# An antibody Fv against a MoaD/ThiS family protein

The surface this antibody covers is a patch of strands and neighbouring loops, mixing methionine, leucine and aromatic side chains with a few polar ones. It belongs to a MoaD/ThiS family protein from an Acidobacteriota bacterium, and the sequence may be just one domain of that protein.

Target sequence: MIELEYNLMLAELAGKSGETLDIGASLPLPELEARLGFPPDSVGMLLINGAWAPLDSVIKDGDFVQLYPHMEGG

Starting design: VH: QVQLVQSGAEVKKPGASVKVSCKASGYSFLSYYIVWVRQAPGQGLEWMGDLITFYDLIFYSENFKGRVTMTRDTSTSTVYMELSSLRSEDTAVYYCARGDEDTQGFDHWGQGTLVTVSS VL: DIQMTQSPSSLSASVGDRVTITCQASQDINDYLSWYQQKPGKAPKLLIYYADNLEDGVPSRFSGSGSGQDYTLTISSLQPEDFATYYCLQYYGSLITFGQGTKLEIK

A model of the two together, with the target as the first chain:
Amino acid sequence: MIELEYNLMLAELAGKSGETLDIGASLPLPELEARLGFPPDSVGMLLINGAWAPLDSVIKDGDFVQLYPHMEGG
Amino acid sequence: QVQLVQSGAEVKKPGASVKVSCKASGYSFLSYYIVWVRQAPGQGLEWMGDLITFYDLIFYSENFKGRVTMTRDTSTSTVYMELSSLRSEDTAVYYCARGDEDTQGFDHWGQGTLVTVSS
Amino acid sequence: DIQMTQSPSSLSASVGDRVTITCQASQDINDYLSWYQQKPGKAPKLLIYYADNLEDGVPSRFSGSGSGQDYTLTISSLQPEDFATYYCLQYYGSLITFGQGTKLEIK
Repeated sequence: MIELEYNLMLAELAGKSGETLDIGASLPLPELEARLGFPPDSVGMLLINGAWAPLDSVIKDGDFVQLYPHMEGG
Repeated sequence: QVQLVQSGAEVKKPGASVKVSCKASGYSFLSYYIVWVRQAPGQGLEWMGDLITFYDLIFYSENFKGRVTMTRDTSTSTVYMELSSLRSEDTAVYYCARGDEDTQGFDHWGQGTLVTVSS
Repeated sequence: DIQMTQSPSSLSASVGDRVTITCQASQDINDYLSWYQQKPGKAPKLLIYYADNLEDGVPSRFSGSGSGQDYTLTISSLQPEDFATYYCLQYYGSLITFGQGTKLEIK
């Protein structure tokens, strides 16, 4: 089980601010996006257990995962 | 042109605080995050922390935890780094630099701010 | 914490020499490594990002290579303006670590 937090427009896209999800042992971010019904490349910043992780990270069972959309200035 | 312009040199006594500014221009301020790096005389580069300007999220180096505060002002496109409880070993040049959320690295740096801590 | 071990710490070379500088990470950093040049009294200047991408405006005699834990900066034909200190930096996530630097001096 992982704990998910959705930030900004991702919360609107998911229809909720967070949830728990059973992913088995691990799941890459693109597969998590697909399972959540998000368009590909919807996540611009990934936090794993409070730390900024690269987008090619693998999410593991027990992680607290925070998802942010892409940084869009100006 | 992309520019990061830092505030001027500072001379401080031990126990004081210093606040360094980094004003960004020539790019979309919220599309890049800011890192702070310092360099003591004759020494290498040391990471202090990141401020994600779009989200106002901050990641601090454990070496500075409790003494450093980073803030932003989006209306002036300026990032601030404040270091408290200064010691003589905090004498260094302090740099800001920008990074993107992808792979580009730190392509633009401020000119540096010398902070001298002496009794 | 990801440690970066940069070698050598100093190097003497002549104009026209081929120079290599290496960085080894304590774990796989998936090409999130950049190289910087610094001259006295100046800010670092980006040379190479994402292991092997040349920054715009940087001469083509500079190149980066490597993967995983082992990365190399190469200067194919050293020029007088290349005498400086060189740093690698890993930026795999928010934790950023510099190598200790390589001072490149004229022989």

All structures and binding effects described here are computed, not measured. Numbering is sequential along each chain. Binder residues are labelled heavy-chain or light-chain, and unlabelled residues are the target's. Each candidate is compared with the baseline, the best design up to that point.

## 1. Heavy-chain Phe59 to Leu

In CDR-H2, heavy-chain Phe59 rests against the target's Leu47, Ala51 and Trp52. With leucine there, the design is predicted to bind more weakly. Leucine keeps Leu47 and Trp52 but loses Ala51, while heavy-chain Ser31 loses its hydrogen bond to the Gly73 backbone and heavy-chain Glu101 its packing against His70. The smaller side chain probably fills this nonpolar patch less well.

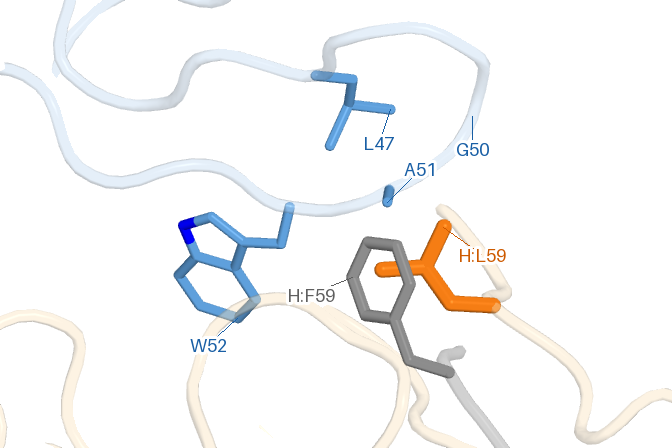
Heavy-chain Phe59 to Leu beside Leu47, Ala51 and Trp52, with the old side chain in gray, the new in orange and target residues in blue. These views use one predicted model apiece and draw its polar contacts as dashes; some don't hold up in repeat predictions, and the text doesn't count them.

## 2. Heavy-chain Phe59 to Tyr

This substitution adds a hydroxyl to the ring that meets Leu47, Ala51 and Trp52. Computed binding goes down sharply, and the complex cannot be modelled reliably. The hydroxyl may lack room or a polar partner. Together with the leucine result, this suggests a site closely fitted to phenylalanine.

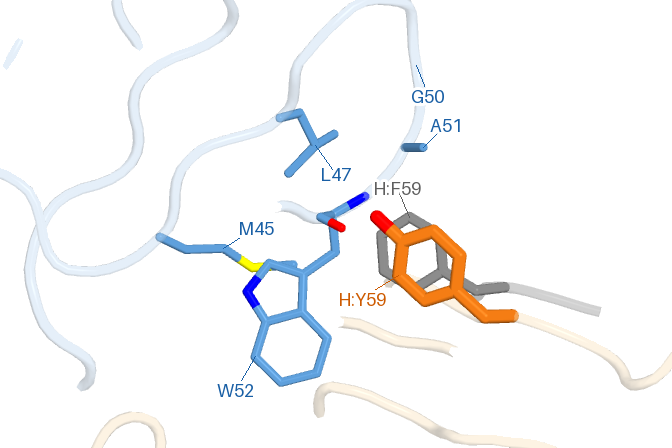
Heavy-chain Phe59 to Tyr, with Met45, Leu47, Ala51 and Trp52.

## 3. Heavy-chain Leu30 to Pro

Heavy-chain Leu30, in CDR-H1, only grazes Met71. Proline is predicted to be tolerated, with binding about the same. It brushes Met71 and Glu72, and heavy-chain Phe54 gains contact with Leu8. This edge position seems to contribute little either way, and the baseline keeps leucine.

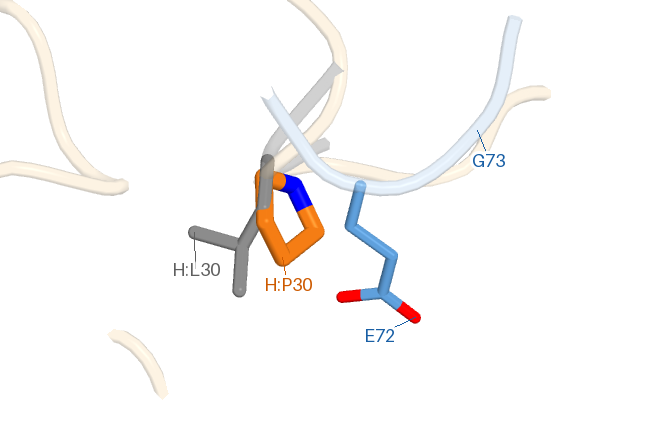
Heavy-chain Leu30 to Pro near Glu72 and Gly73.

## 4. Heavy-chain Tyr55 to Asp

From CDR-H2, heavy-chain Tyr55 lies against Leu8, Met45, Tyr68, Pro69 and Met71 and hydrogen-bonds to the Pro69 backbone. Aspartate is predicted to be severely damaging, and no dependable binding arrangement emerges. A short, charged side chain would leave this largely hydrophobic pocket unfilled and be costly to strip of water.

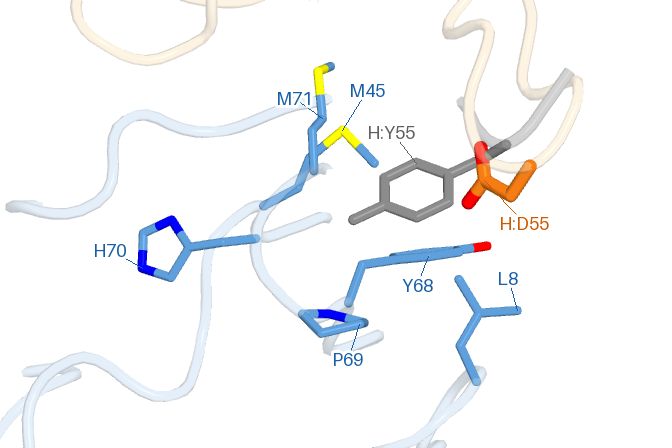
Heavy-chain Tyr55 to Asp among Leu8, Met45, Tyr68, Pro69 and Met71.

## 5. Heavy-chain Tyr55 to Arg

Here a long, positively charged side chain replaces the tyrosine that spans Leu8, Met45, Tyr68, Pro69 and Met71. The candidate is predicted to bind far worse, and its placement on the target is uncertain. Length apparently cannot stand in for the ring, and neither charge seems to suit the pocket.

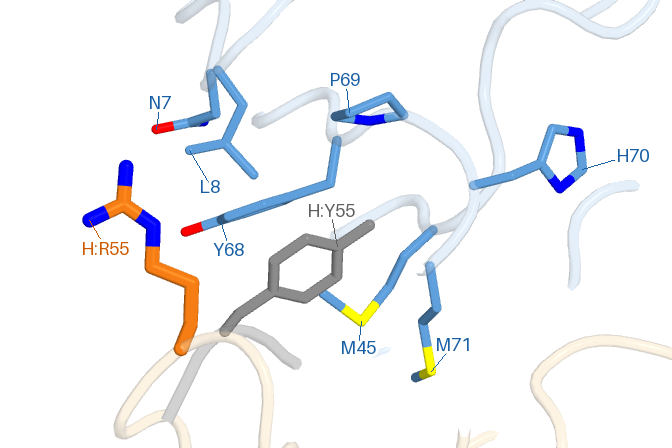
Heavy-chain Tyr55 to Arg among Leu8, Met45, Tyr68, Pro69 and Met71.

## 6. Heavy-chain Leu57 to Tyr

Heavy-chain Leu57, also in CDR-H2, contacts Tyr68. Tyrosine is predicted to diminish binding. The new ring meets Leu47 instead of Tyr68, heavy-chain Phe59 picks up Met45, and heavy-chain Ser31 loses its hydrogen bond to Gly73. The extra bulk likely forces a less favorable fit.

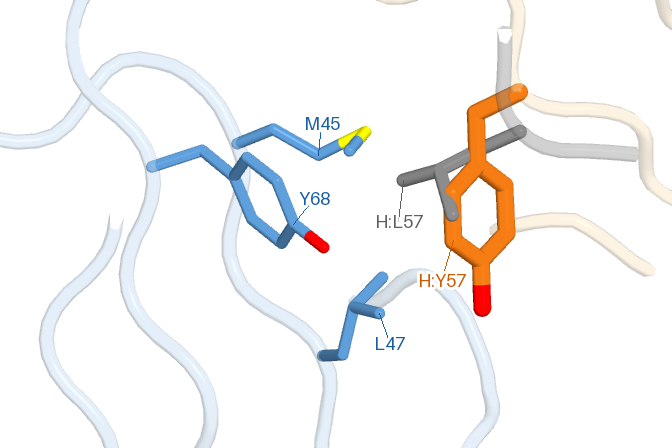
Heavy-chain Leu57 to Tyr, with Met45, Leu47 and Tyr68.

## 7. Heavy-chain Phe54 to Ala

The ring of heavy-chain Phe54, in CDR-H2, lies on Met71 and Glu72. Trimming it to alanine is predicted to boost binding, and this candidate becomes the baseline. Alanine touches only Met71, but heavy-chain Ile52 now reaches Met71 too, and heavy-chain Tyr55 adds hydrogen bonds to the backbone of His70 and Met71. Removing the ring probably lets this target loop settle closer to the neighbouring side chains.

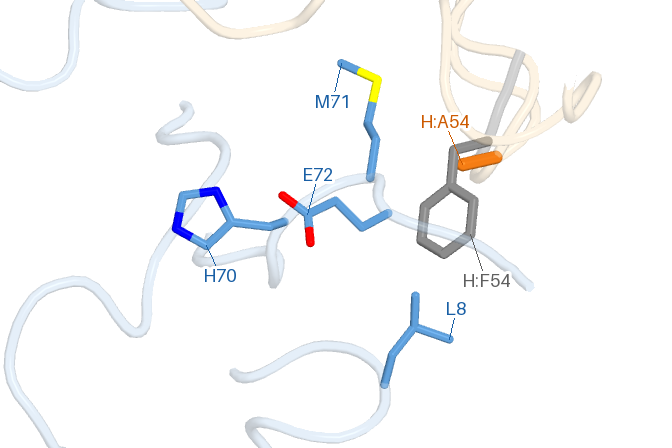
Heavy-chain Phe54 to Ala beside His70, Met71 and Glu72.

## 8. Light-chain Ser94 to Leu

Light-chain Ser94, in CDR-L3, sits against Trp52. With leucine, computed binding goes down steeply. Contact with Trp52 survives, but heavy-chain Ile52 loses Met71, and heavy-chain Tyr55 loses its packing on Pro69 and its hydrogen bond to His70. The larger side chain may act as a wedge, unseating the heavy chain.

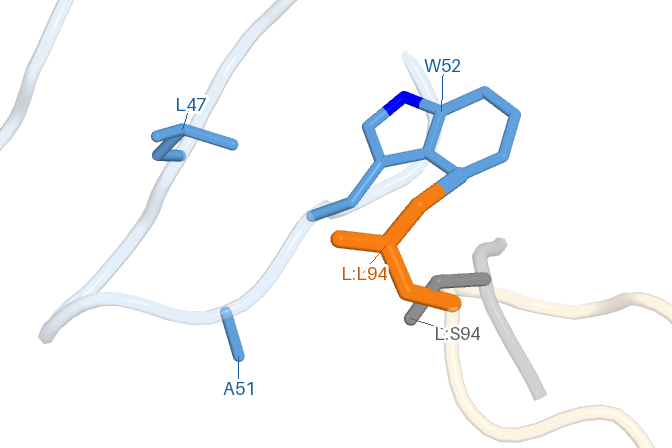
Light-chain Ser94 to Leu, with Leu47, Ala51 and Trp52.

## 9. Heavy-chain Gln104 to Arg

Heavy-chain Gln104, in CDR-H3, has no consistent contact with the target. Arginine is predicted to be advantageous, and it joins heavy-chain Ala54 in the baseline. The longer side chain reaches Trp52. Arginine's flat, charged tip often pairs well with a tryptophan ring, which may account for the gain.

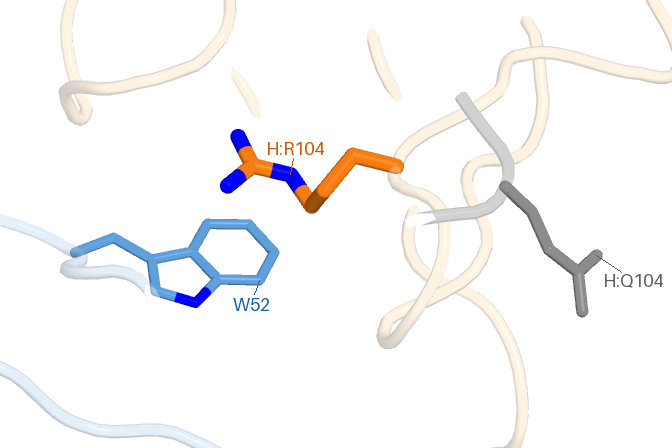
Heavy-chain Gln104 to Arg beside Trp52, with the old binder laid onto the new pose.

## 10. Light-chain Asn53 to Ser

In CDR-L2, light-chain Asn53 makes no lasting contact with the target. Serine leaves predicted binding essentially unchanged and is not adopted. It also stays clear of the target, which likely explains the indifference, although heavy-chain Leu57 loses a contact with Met45.

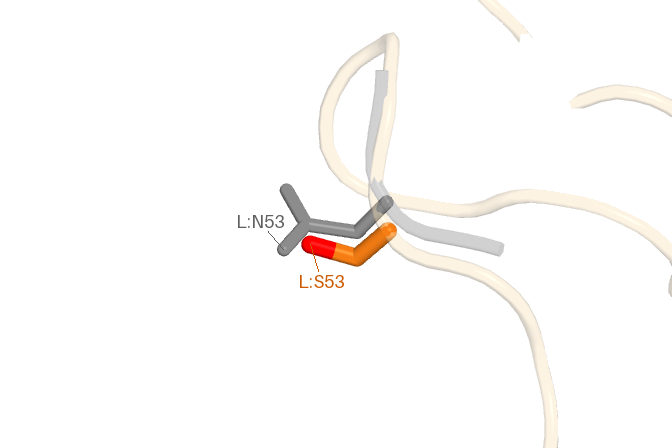
Light-chain Asn53 to Ser, with no target residue close enough to draw.

## 11. Heavy-chain Tyr55 to Pro

In the current baseline, heavy-chain Tyr55 contacts Leu8, Met45, Tyr68, Pro69 and Met71 and hydrogen-bonds to the backbone of Pro69, His70 and Met71. The proline candidate is predicted to bind much more weakly. Proline touches only Leu8 and Tyr68 and makes none of those bonds. Heavy-chain Tyr33 and Ala54 also lose Met71, and heavy-chain Leu57 loses Met45. Avoiding charge is evidently not enough: the pocket seems to need tyrosine's size and hydrogen bonding.

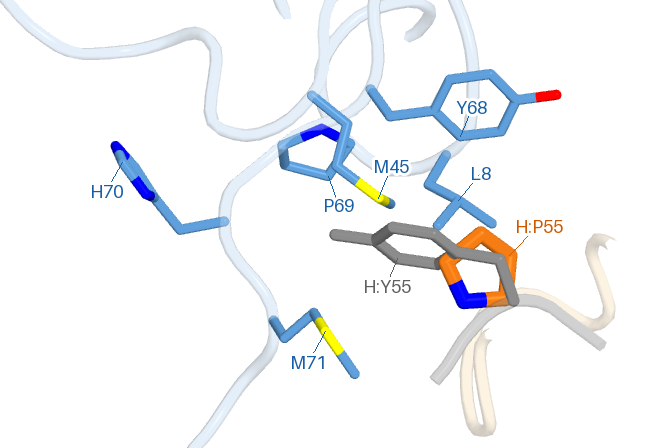
Heavy-chain Tyr55 to Pro among Leu8, Met45, Tyr68, Pro69, His70 and Met71.

## 12. Heavy-chain Ser28 to Thr

Heavy-chain Ser28, in CDR-H1, makes glancing contact with Glu72. Threonine is predicted to be tolerated but brings no gain, so serine stays. It has no steady target contact. Heavy-chain Tyr55 loses its Pro69 packing and Met71 hydrogen bond, and heavy-chain Leu57 loses Met45, so the contacts alone do not explain the neutral result.

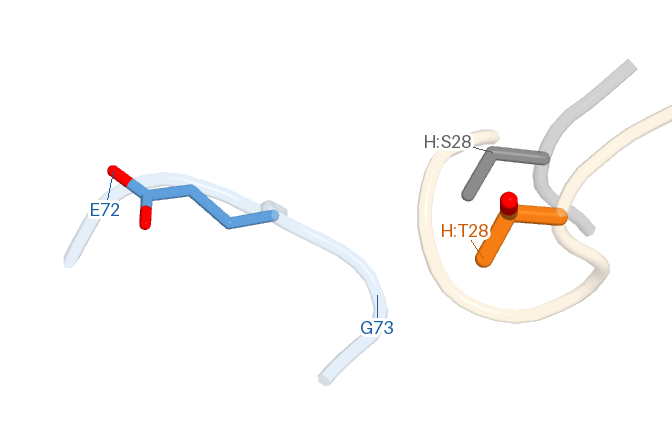
Heavy-chain Ser28 to Thr near Glu72 and Gly73.

## 13. Light-chain Ile96 to Ala

Light-chain Ile96 lies in CDR-L3, without regular contact with the target. With alanine, the design is predicted to bind worse. Alanine makes no contact either, yet heavy-chain Tyr33 loses Met71 and light-chain Tyr32 loses a hydrogen bond to Asp56. The effect appears indirect, perhaps because isoleucine supports the binding loops where the two chains meet.

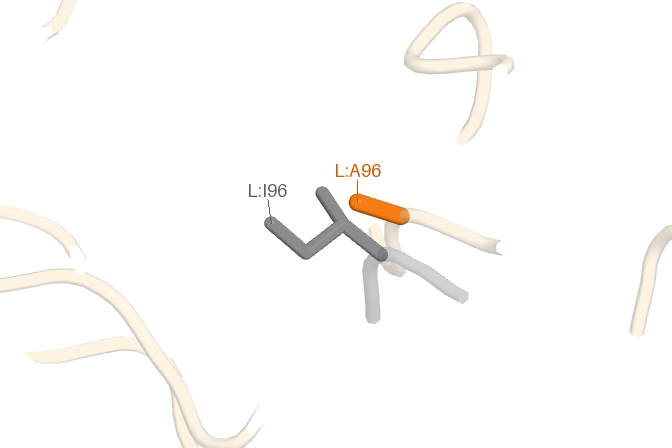
Light-chain Ile96 to Ala, with no target residue within drawing range.

## 14. Heavy-chain Ile52 to Glu

Heavy-chain Ile52, in CDR-H2, nestles among Met45, Trp52 and Met71. Glutamate is predicted to diminish binding greatly, and modelling yields no trustworthy complex. Two methionines and a tryptophan probably offer too little to compensate a buried negative charge.

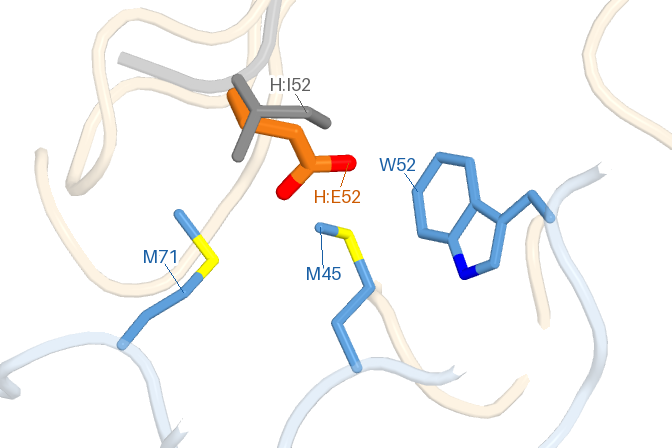
Heavy-chain Ile52 to Glu among Met45, Trp52 and Met71.

## 15. Heavy-chain Ile52 to Asn

Asparagine, polar but uncharged, takes the place of the isoleucine touching Met45, Trp52 and Met71. This is predicted to be highly damaging. Only the Met71 contact remains at this position, while heavy-chain Tyr33 loses Met71 and heavy-chain Phe59 gains Met45. Since both polar replacements fare poorly, the site likely requires a hydrophobic side chain.

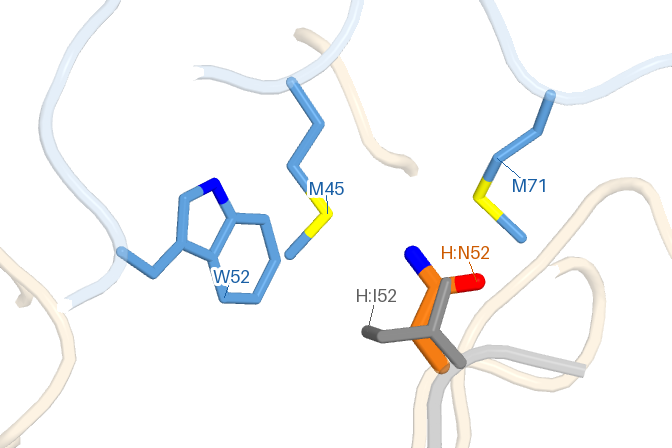
Heavy-chain Ile52 to Asn among Met45, Trp52 and Met71.

## 16. Light-chain Tyr32 to Arg

Light-chain Tyr32, in CDR-L1, lies against Pro54 and Asp56 and hydrogen-bonds to the latter. Computed binding holds about level with arginine, and the baseline retains tyrosine. Arginine forms a salt bridge with Asp56 but gives up the ring's packing, plausibly an even trade.

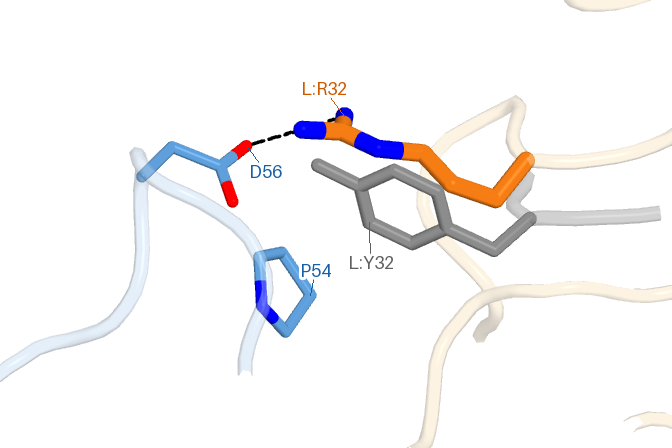
Light-chain Tyr32 to Arg beside Pro54 and Asp56.

## 17. Heavy-chain Glu101 to Leu

From CDR-H3, heavy-chain Glu101 rests on His70 and Met71, hydrogen-bonding to His70 and to the Met71 backbone. Leucine is predicted to bind more weakly. It contacts Trp52 and Met71, and heavy-chain Phe59 gains Met45, but both hydrogen bonds disappear. The added nonpolar contact apparently cannot repay that loss.

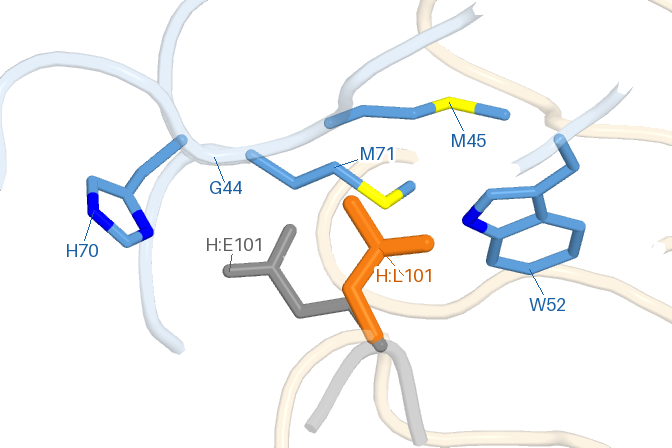
Heavy-chain Glu101 to Leu, with Trp52, His70 and Met71.

## The best design and what this target wants

The best design is candidate 9, carrying heavy-chain Phe54 to Ala and heavy-chain Gln104 to Arg. It is predicted to bind far more tightly than the start, with moderate confidence in the modelled interface.

Final design: VH: QVQLVQSGAEVKKPGASVKVSCKASGYSFLSYYIVWVRQAPGQGLEWMGDLITAYDLIFYSENFKGRVTMTRDTSTSTVYMELSSLRSEDTAVYYCARGDEDTRGFDHWGQGTLVTVSS VL: DIQMTQSPSSLSASVGDRVTITCQASQDINDYLSWYQQKPGKAPKLLIYYADNLEDGVPSRFSGSGSGQDYTLTISSLQPEDFATYYCLQYYGSLITFGQGTKLEIK

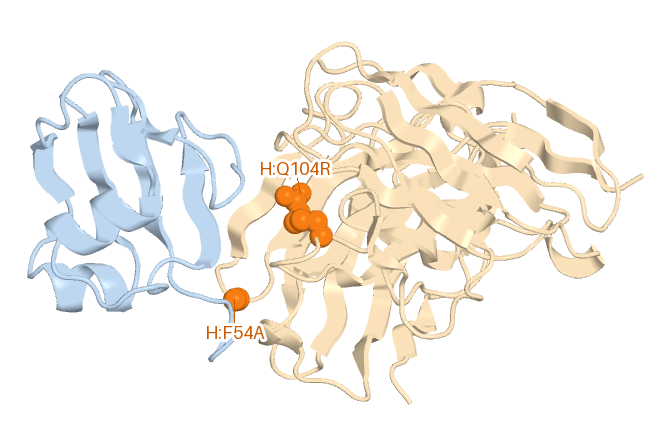
The final complex, with the target in pale blue, the binder in pale orange and side chains that differ from the start as orange spheres.

The predictions favor a hydrophobic CDR-H2 closely fitted to the target. Heavy-chain Tyr55 supplies a ring for the pocket around Leu8, Met45 and Tyr68, plus hydrogen bonds to the backbone from Pro69 to Met71. Heavy-chain Ile52 provides nonpolar bulk among Met45, Trp52 and Met71. Phenylalanine suits heavy-chain position 59, against Leu47 and Trp52, and leucine suits heavy-chain position 57, against Tyr68.

Around that core, the models prefer small side chains at heavy-chain 54 and light-chain 94, an arginine reaching Trp52 from heavy-chain 104, and a hydrogen-bonding glutamate at heavy-chain 101. Light-chain Ile96 is worth keeping as likely support. Asp56 accepts either tyrosine or arginine at light-chain 32, and the substitutions tried at heavy-chain 28 and 30 and light-chain 53 matter little.

The predictions argue against charge or proline at heavy-chain 55, polar side chains at heavy-chain 52, tyrosine at heavy-chain 57 or 59, and added bulk at light-chain 94.